Scientist: The target is Cullin-like protein 2 isoform X1 from Populus euphratica, possibly a single domain of it: MIVMINREREGEQIDQALVKSILAINAENGVGSLKQHKQNLEEAILKDTAAFYSEKASYWMQKKSYNEYMLVVSQCLTHEKDTVSTYLQAKNQKKLLEQVVEQELLNAHANELERKKQVDEFPLADHKQVS

The starting design is a 79-residue minibinder: MRPLTQEEKLAKWAVNRNKFILSVMKMITKEIKRLLRKSKDRAERRELKAELKESKQIIKNLKKLIKRDKRAFERALAQ

Predicted starting complex, target first:
Amino acid sequence: MIVMINREREGEQIDQALVKSILAINAENGVGSLKQHKQNLEEAILKDTAAFYSEKASYWMQKKSYNEYMLVVSQCLTHEKDTVSTYLQAKNQKKLLEQVVEQELLNAHANELERKKQVDEFPLADHKQVS
Amino acid sequence: MRPLTQEEKLAKWAVNRNKFILSVMKMITKEIKRLLRKSKDRAERRELKAELKESKQIIKNLKKLIKRDKRAFERALAQ
């Protein structure tokens, strides 16, 4: 299960069964299997990253003001940008993890964020605008 | 041990994710070396050598990233 990558276990315990599963999905087939292994790894990482940020969005939306939330989003984007430049730069797919952050923290919650922004900007009054 | 803060959970998750990537890349690198030892086709050998160079660079960069993320996790714990 991809979710198992994100266990709260100690960081030194890598799930070796999951590693073998990713590498064993296709039998050994020369160079073609290398491309498949890399693709399987990328898919697993994107899926696990999306699940992580989806969970955090729910938690942070409840706990943080608009400005605090947007600061956390900025920190996450910077972190994943560094990861992309380090890990994925050779694939010219440098924005994949940033797009996951944007989708899970911003796009999926756009209406709630707009409401949250209005509340933070006008804390003294519930401006049910005439418009 | 107290429950982890959200910043500590983020840092721990990032370290674990990148260690997993590193483990898979090390096994892919071993496979590239194995294929290169048995390959006799000039075009295939050229592609395998390029893949080997790329995978070694990714491993080097991942090790650097993991060290940086571990420092971030340790700072969060020290608070």

Where do they meet?

Colleague: The structures are computed and every outcome is a prediction drawn from them, not a measurement. The binder's first helix lays Leu10 and Trp13 against an aromatic patch around target Phe52 and Tyr53. Further along, its Phe20, Ile21, Val24, Met27 and Ile28 cover a hydrophobic stretch including target Val19, Leu23, Leu41 and Ile45. The second helix runs from target Val31 and Lys38 to Thr86 and Asp82. Each step edits the reference, the best design so far.

Scientist: How does changing binder leucine 62 to tyrosine look for binding?

Colleague: Unremarkable, with predicted binding unchanged. Either side chain rests against target Tyr87 from the second helix, and the ring and hydroxyl find no new partner. Leucine stays.

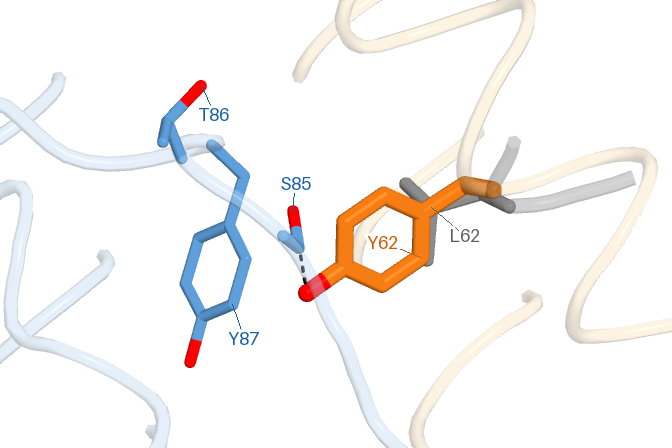
Leucine 62 to tyrosine, with the old side chain gray, the new one orange, and target Ser85, Thr86 and Tyr87 blue. Only one of the repeated predictions is pictured each time, with dashes for its possible hydrogen bonds; the text counts only contacts that most of the models share.

Scientist: Is glutamate 51 to tyrosine expected to increase affinity?

Colleague: No, a decrease is expected. Glu51, on the second helix, forms a salt bridge with target Lys38. Tyrosine instead lies against target Leu34 and Lys38 and hydrogen-bonds to the Leu34 backbone, while binder Phe20 and Val24 lose some hydrophobic contact. The new interactions apparently cannot repay those losses and the missing charge pair, so glutamate stays.

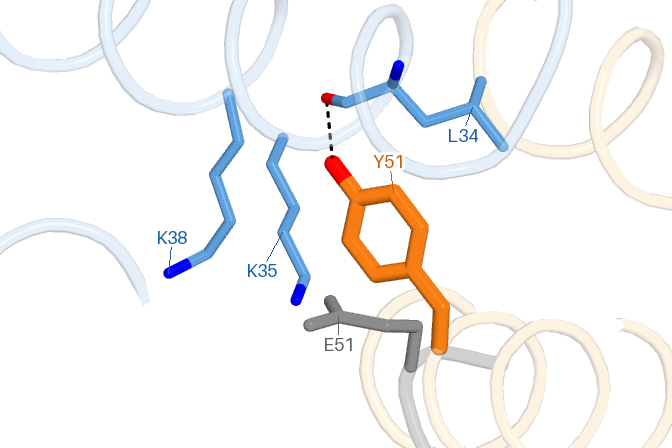
Glutamate 51 to tyrosine, beside target Leu34, Lys35 and Lys38.

Scientist: Compared with the reference, does arginine 34 to asparagine improve binding?

Colleague: No, predicted binding is on a par. This first-helix arginine only grazes target Glu28, and asparagine has no lasting contact. Binder Glu31 gains hydrogen bonds to target Ser33 and His37, while binder Ala14 leaves target His79. The edit is dropped.

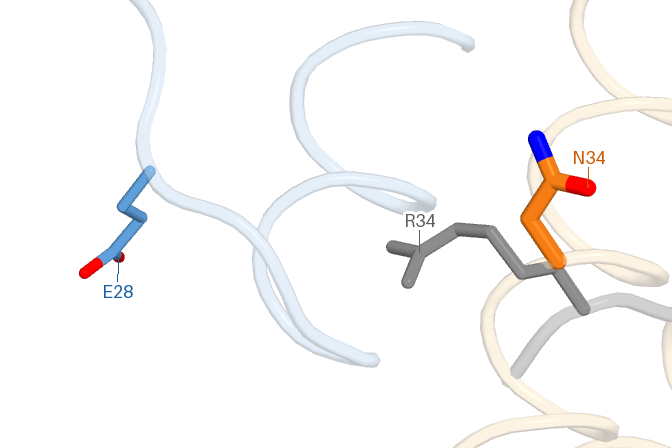
Arginine 34 to asparagine, with target Glu28.

Scientist: Would you tag lysine 12 to leucine as better, worse or a tie?

Colleague: A predicted tie. From the first helix, lysine hydrogen-bonds to the backbone of target Glu8 and Arg9, whereas leucine holds on to nothing. Those bonds seem to add little, perhaps because water competes for them. The reference stands.

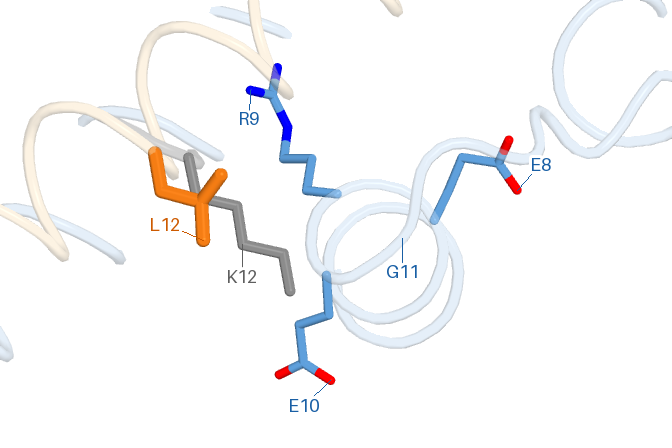
Lysine 12 to leucine, near target Glu8, Arg9, Glu10 and Gly11.

Scientist: Is alanine 14 to arginine likely to strengthen binding?

Colleague: Yes, stronger binding is predicted. Alanine, on the first helix, simply touches target His79. Arginine keeps that contact and hydrogen-bonds to both His79 and target Tyr53, although binder Arg17 loses its bond to target Thr83. The long side chain probably helps by reaching polar groups that a methyl cannot. Arg14 joins the reference.

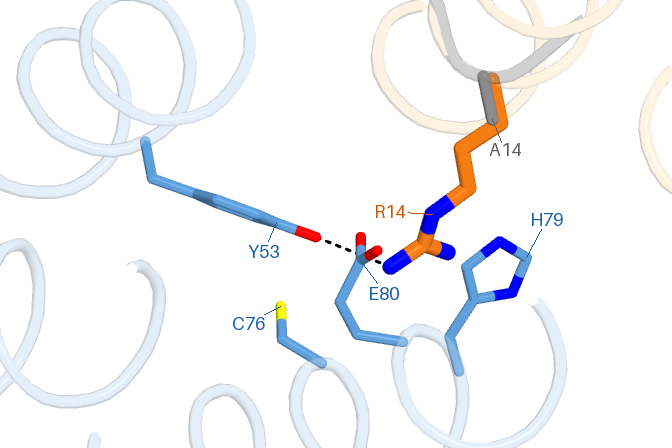
Alanine 14 to arginine, among target Tyr53, Cys76, His79 and Glu80.

Scientist: How does asparagine 18 to serine look?

Colleague: Promising: modelled binding improves. This first-helix asparagine brushes target Thr83 and Tyr87, and serine has no stable partner, so their own contacts don't explain it. Elsewhere, binder Arg14 gains a salt bridge with target Glu80 and binder Leu10 meets target Tyr53, though binder Phe20 loses some packing. A smaller residue may let Arg14, one turn away, settle better. Ser18 is carried forward with Arg14.

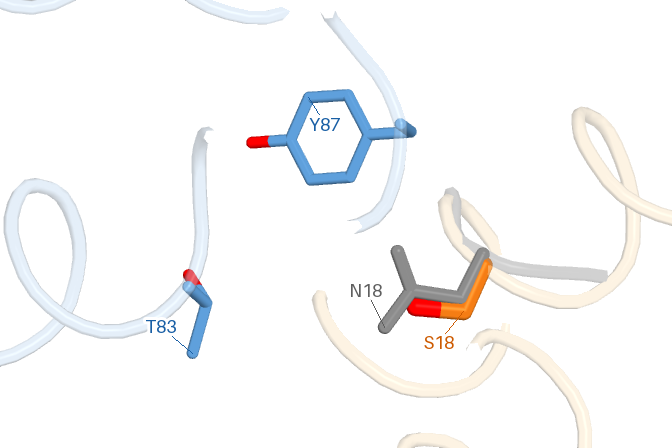
Asparagine 18 to serine, with target Thr83 and Tyr87.

Scientist: Should we expect leucine 48 to methionine to raise affinity?

Colleague: No, no change is expected. Both residues lean on target Val31 from the second helix, and either hydrophobic chain seems adequate there. Leucine stays.

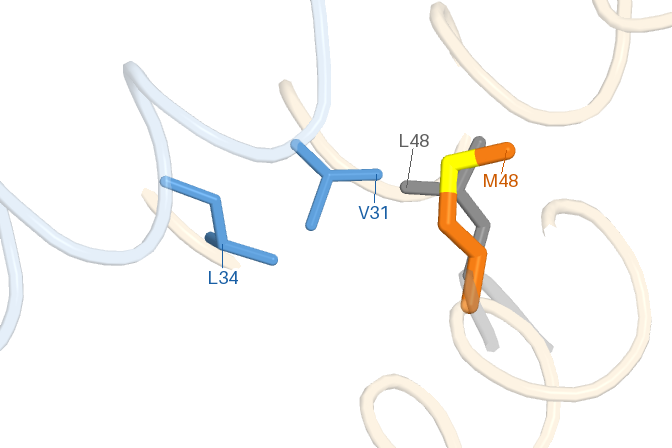
Leucine 48 to methionine, beside target Val31 and Leu34.

Scientist: Does lysine 12 to phenylalanine improve on the reference?

Colleague: No, computed binding is level. In this reference, lysine only skims target Arg9 and Glu10, and phenylalanine finds no steady hold. As with leucine, this polar edge seems to offer a hydrophobic group little to cover. The edit is set aside.

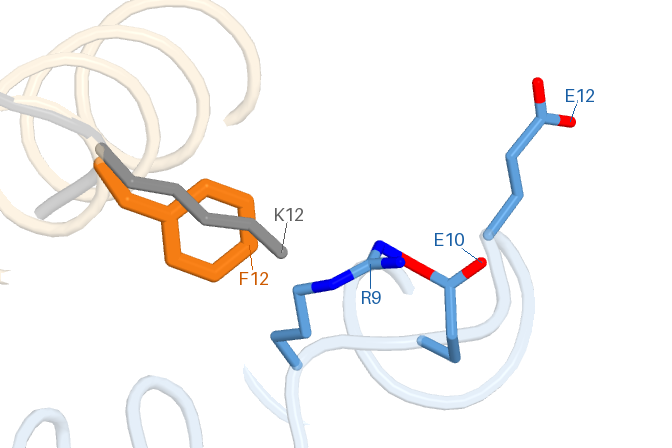
Lysine 12 to phenylalanine, near target Arg9, Glu10 and Glu12.

Scientist: Better, worse or a tie for glutamate 47 to serine?

Colleague: A tie, by prediction. Glutamate, on the second helix, touches target Val31, and the shorter serine gives that up. The contact appears dispensable, but with no advantage the reference is unchanged.

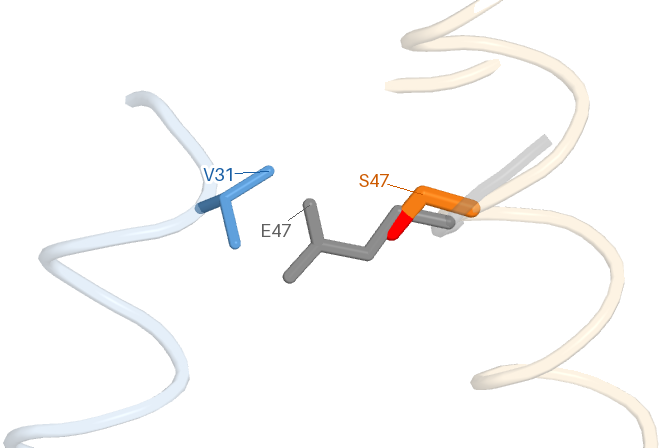
Glutamate 47 to serine, with target Val31.

Scientist: Is tryptophan 13 to methionine likely to strengthen binding?

Colleague: No, it is predicted to weaken it greatly. Tryptophan spreads over target Thr49, Phe52 and Tyr53 and, in this reference, hydrogen-bonds to target Asp48. Methionine retains only Phe52, and neighbouring binder Arg14 loses its links to target Tyr53 and Glu80. The broad indole ring probably both fills this patch and steadies its neighbours. Tryptophan stays.

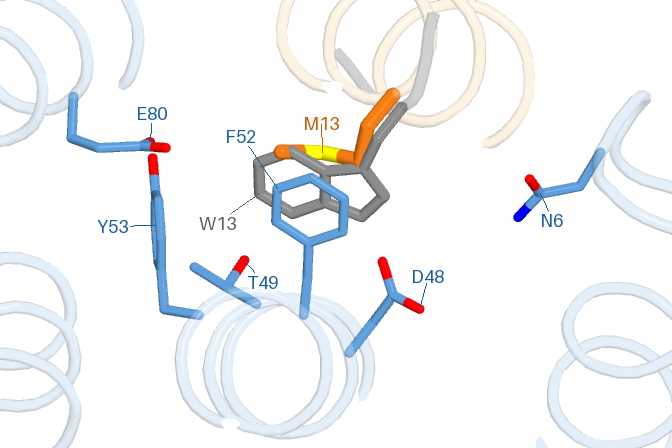
Tryptophan 13 to methionine, among target Asp48, Thr49, Phe52 and Tyr53.

Scientist: How does arginine 14 to glutamate look for binding?

Colleague: Very poor; predicted binding deteriorates sharply. Glutamate still touches and hydrogen-bonds to target His79, but the bond to target Tyr53 goes, and a negative charge now sits near target Glu80. Turning a salt bridge into repulsion plausibly explains much of the drop. Arginine is kept.

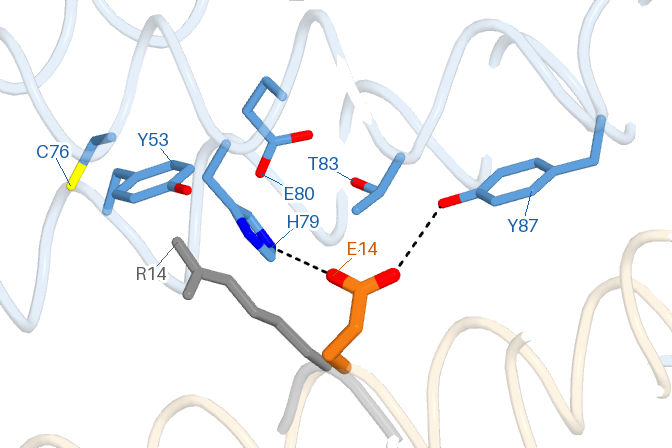
Arginine 14 to glutamate, with target Tyr53, His79 and Glu80.

Scientist: Is leucine 65 to methionine expected to increase affinity?

Colleague: No, a decrease is expected. Both sit against target Thr83 and Thr86 from the second helix, so the local contacts leave this unexplained. Binder Arg14 does lose its links to target Tyr53 and Glu80, which suggests an indirect cost. Leucine remains.

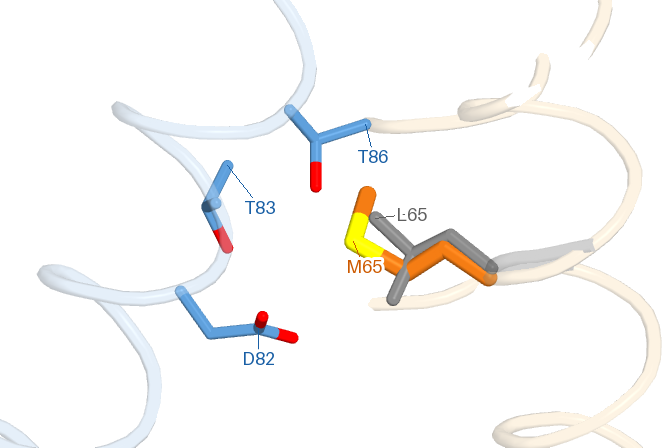
Leucine 65 to methionine, beside target Asp82, Thr83 and Thr86.

Scientist: Against the reference, does valine 24 to phenylalanine improve binding?

Colleague: No, modelled binding declines. Valine, in the first helix, nestles against target Val19 and Leu41. Phenylalanine keeps Leu41 but trades Val19 for target His37 and Lys38, and binder Met25 loses its own contact with Leu41. The ring may be too bulky for valine's place, and the edit is dropped.

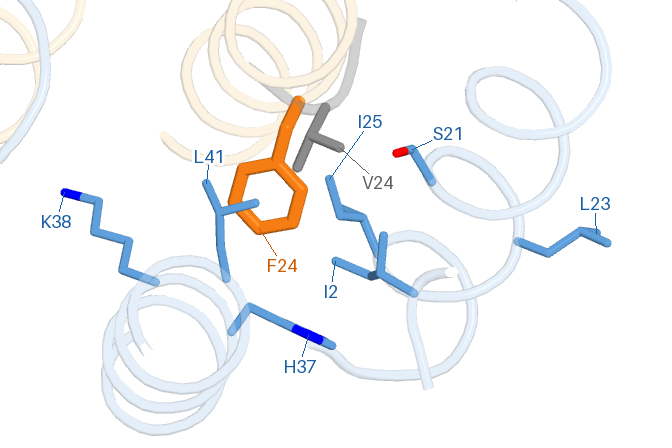
Valine 24 to phenylalanine, among target Leu23, His37, Lys38 and Leu41.

Scientist: Which tag fits tryptophan 13 to leucine: better, worse or tie?

Colleague: Worse, by a large predicted margin. Like methionine, leucine holds target Phe52 but loses Thr49, Tyr53 and the hydrogen bond to Asp48. Hydrophobicity alone seems insufficient, since neither replacement has tryptophan's flat surface or its ring NH donor. Tryptophan remains.

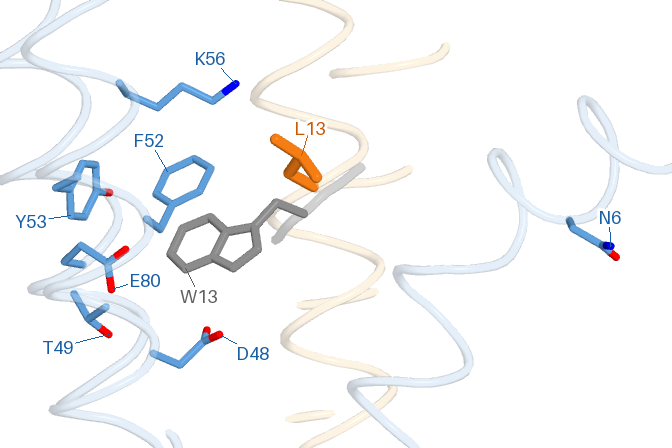
Tryptophan 13 to leucine, with target Asp48, Thr49, Phe52 and Tyr53.

Scientist: Is valine 24 to glutamate likely to strengthen binding?

Colleague: No, weaker binding is predicted. Glutamate keeps target Leu41 but, like phenylalanine, loses target Val19, and binder Arg14 loses its salt bridge. A carboxylate is costly to place among hydrophobic groups, and together the two replacements suggest this spot suits something compact and nonpolar. Valine stays.

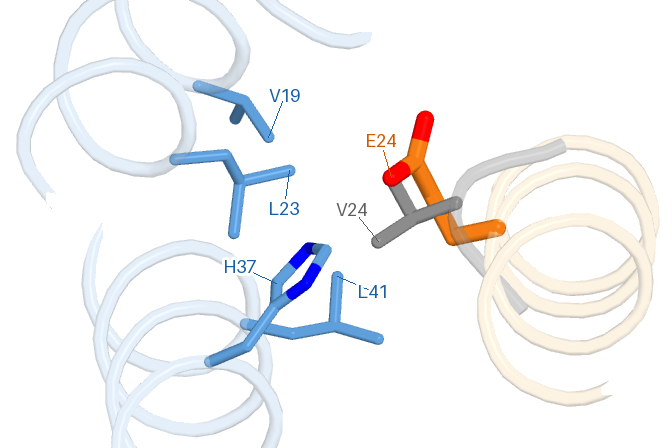
Valine 24 to glutamate, among target Val19, Leu23, His37 and Leu41.

Scientist: How does asparagine 16 to lysine look?

Colleague: Poor; computed binding deteriorates. This first-helix asparagine has no regular partner. Lysine reaches target Glu10 without forming a salt bridge, while the distant binder Arg34 loses a hydrogen bond to target Asn29. The contacts give no clear cause, and asparagine is kept.

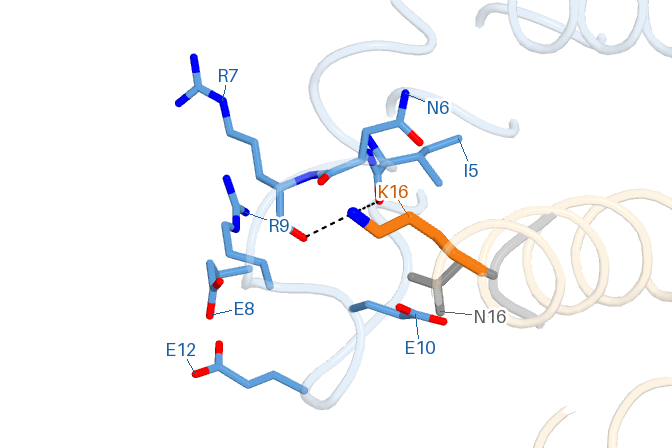
Asparagine 16 to lysine, near target Glu8, Arg9, Glu10 and Glu12.

Scientist: Which design comes out best overall?

Colleague: The one combining alanine 14 to arginine with asparagine 18 to serine: MRPLTQEEKLAKWRVNRSKFILSVMKMITKEIKRLLRKSKDRAERRELKAELKESKQIIKNLKKLIKRDKRAFERALAQ

It is predicted to bind far better than the start, and its interface is modelled with confidence.

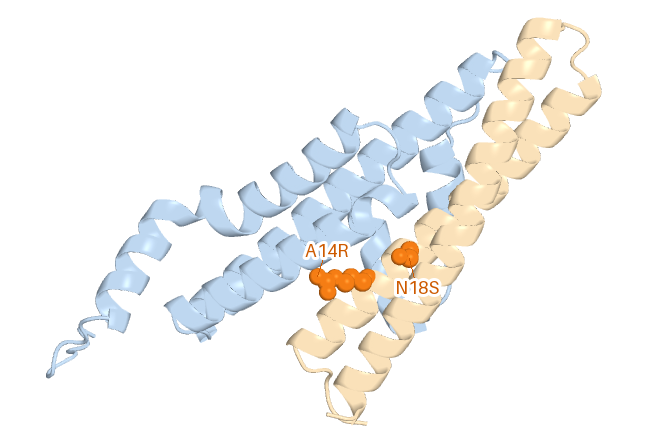
The whole final complex, with the target pale blue, the binder pale orange, and the changed side chains, Arg14 and Ser18, as orange spheres.

Scientist: So what does this target want from a binder?

Colleague: The predictions favor tryptophan at binder position 13, covering target Thr49, Phe52 and Tyr53 and bonding to Asp48. Beside it they favor arginine at 14, long and positive enough to engage target Tyr53, His79 and Glu80, with a small serine at 18 that probably helps indirectly. They also prefer compact valine at 24 against target Val19 and Leu41, glutamate at 51 opposite target Lys38, and leucine at 65 against target Thr83 and Thr86.

The largest predicted penalties come from smaller aliphatic residues at 13 or a negative charge at 14. Phenylalanine or glutamate at 24, tyrosine at 51, methionine at 65 and lysine at 16 are also disfavored, while binder positions 12, 34, 47, 48 and 62 accept the edits tried with little predicted change.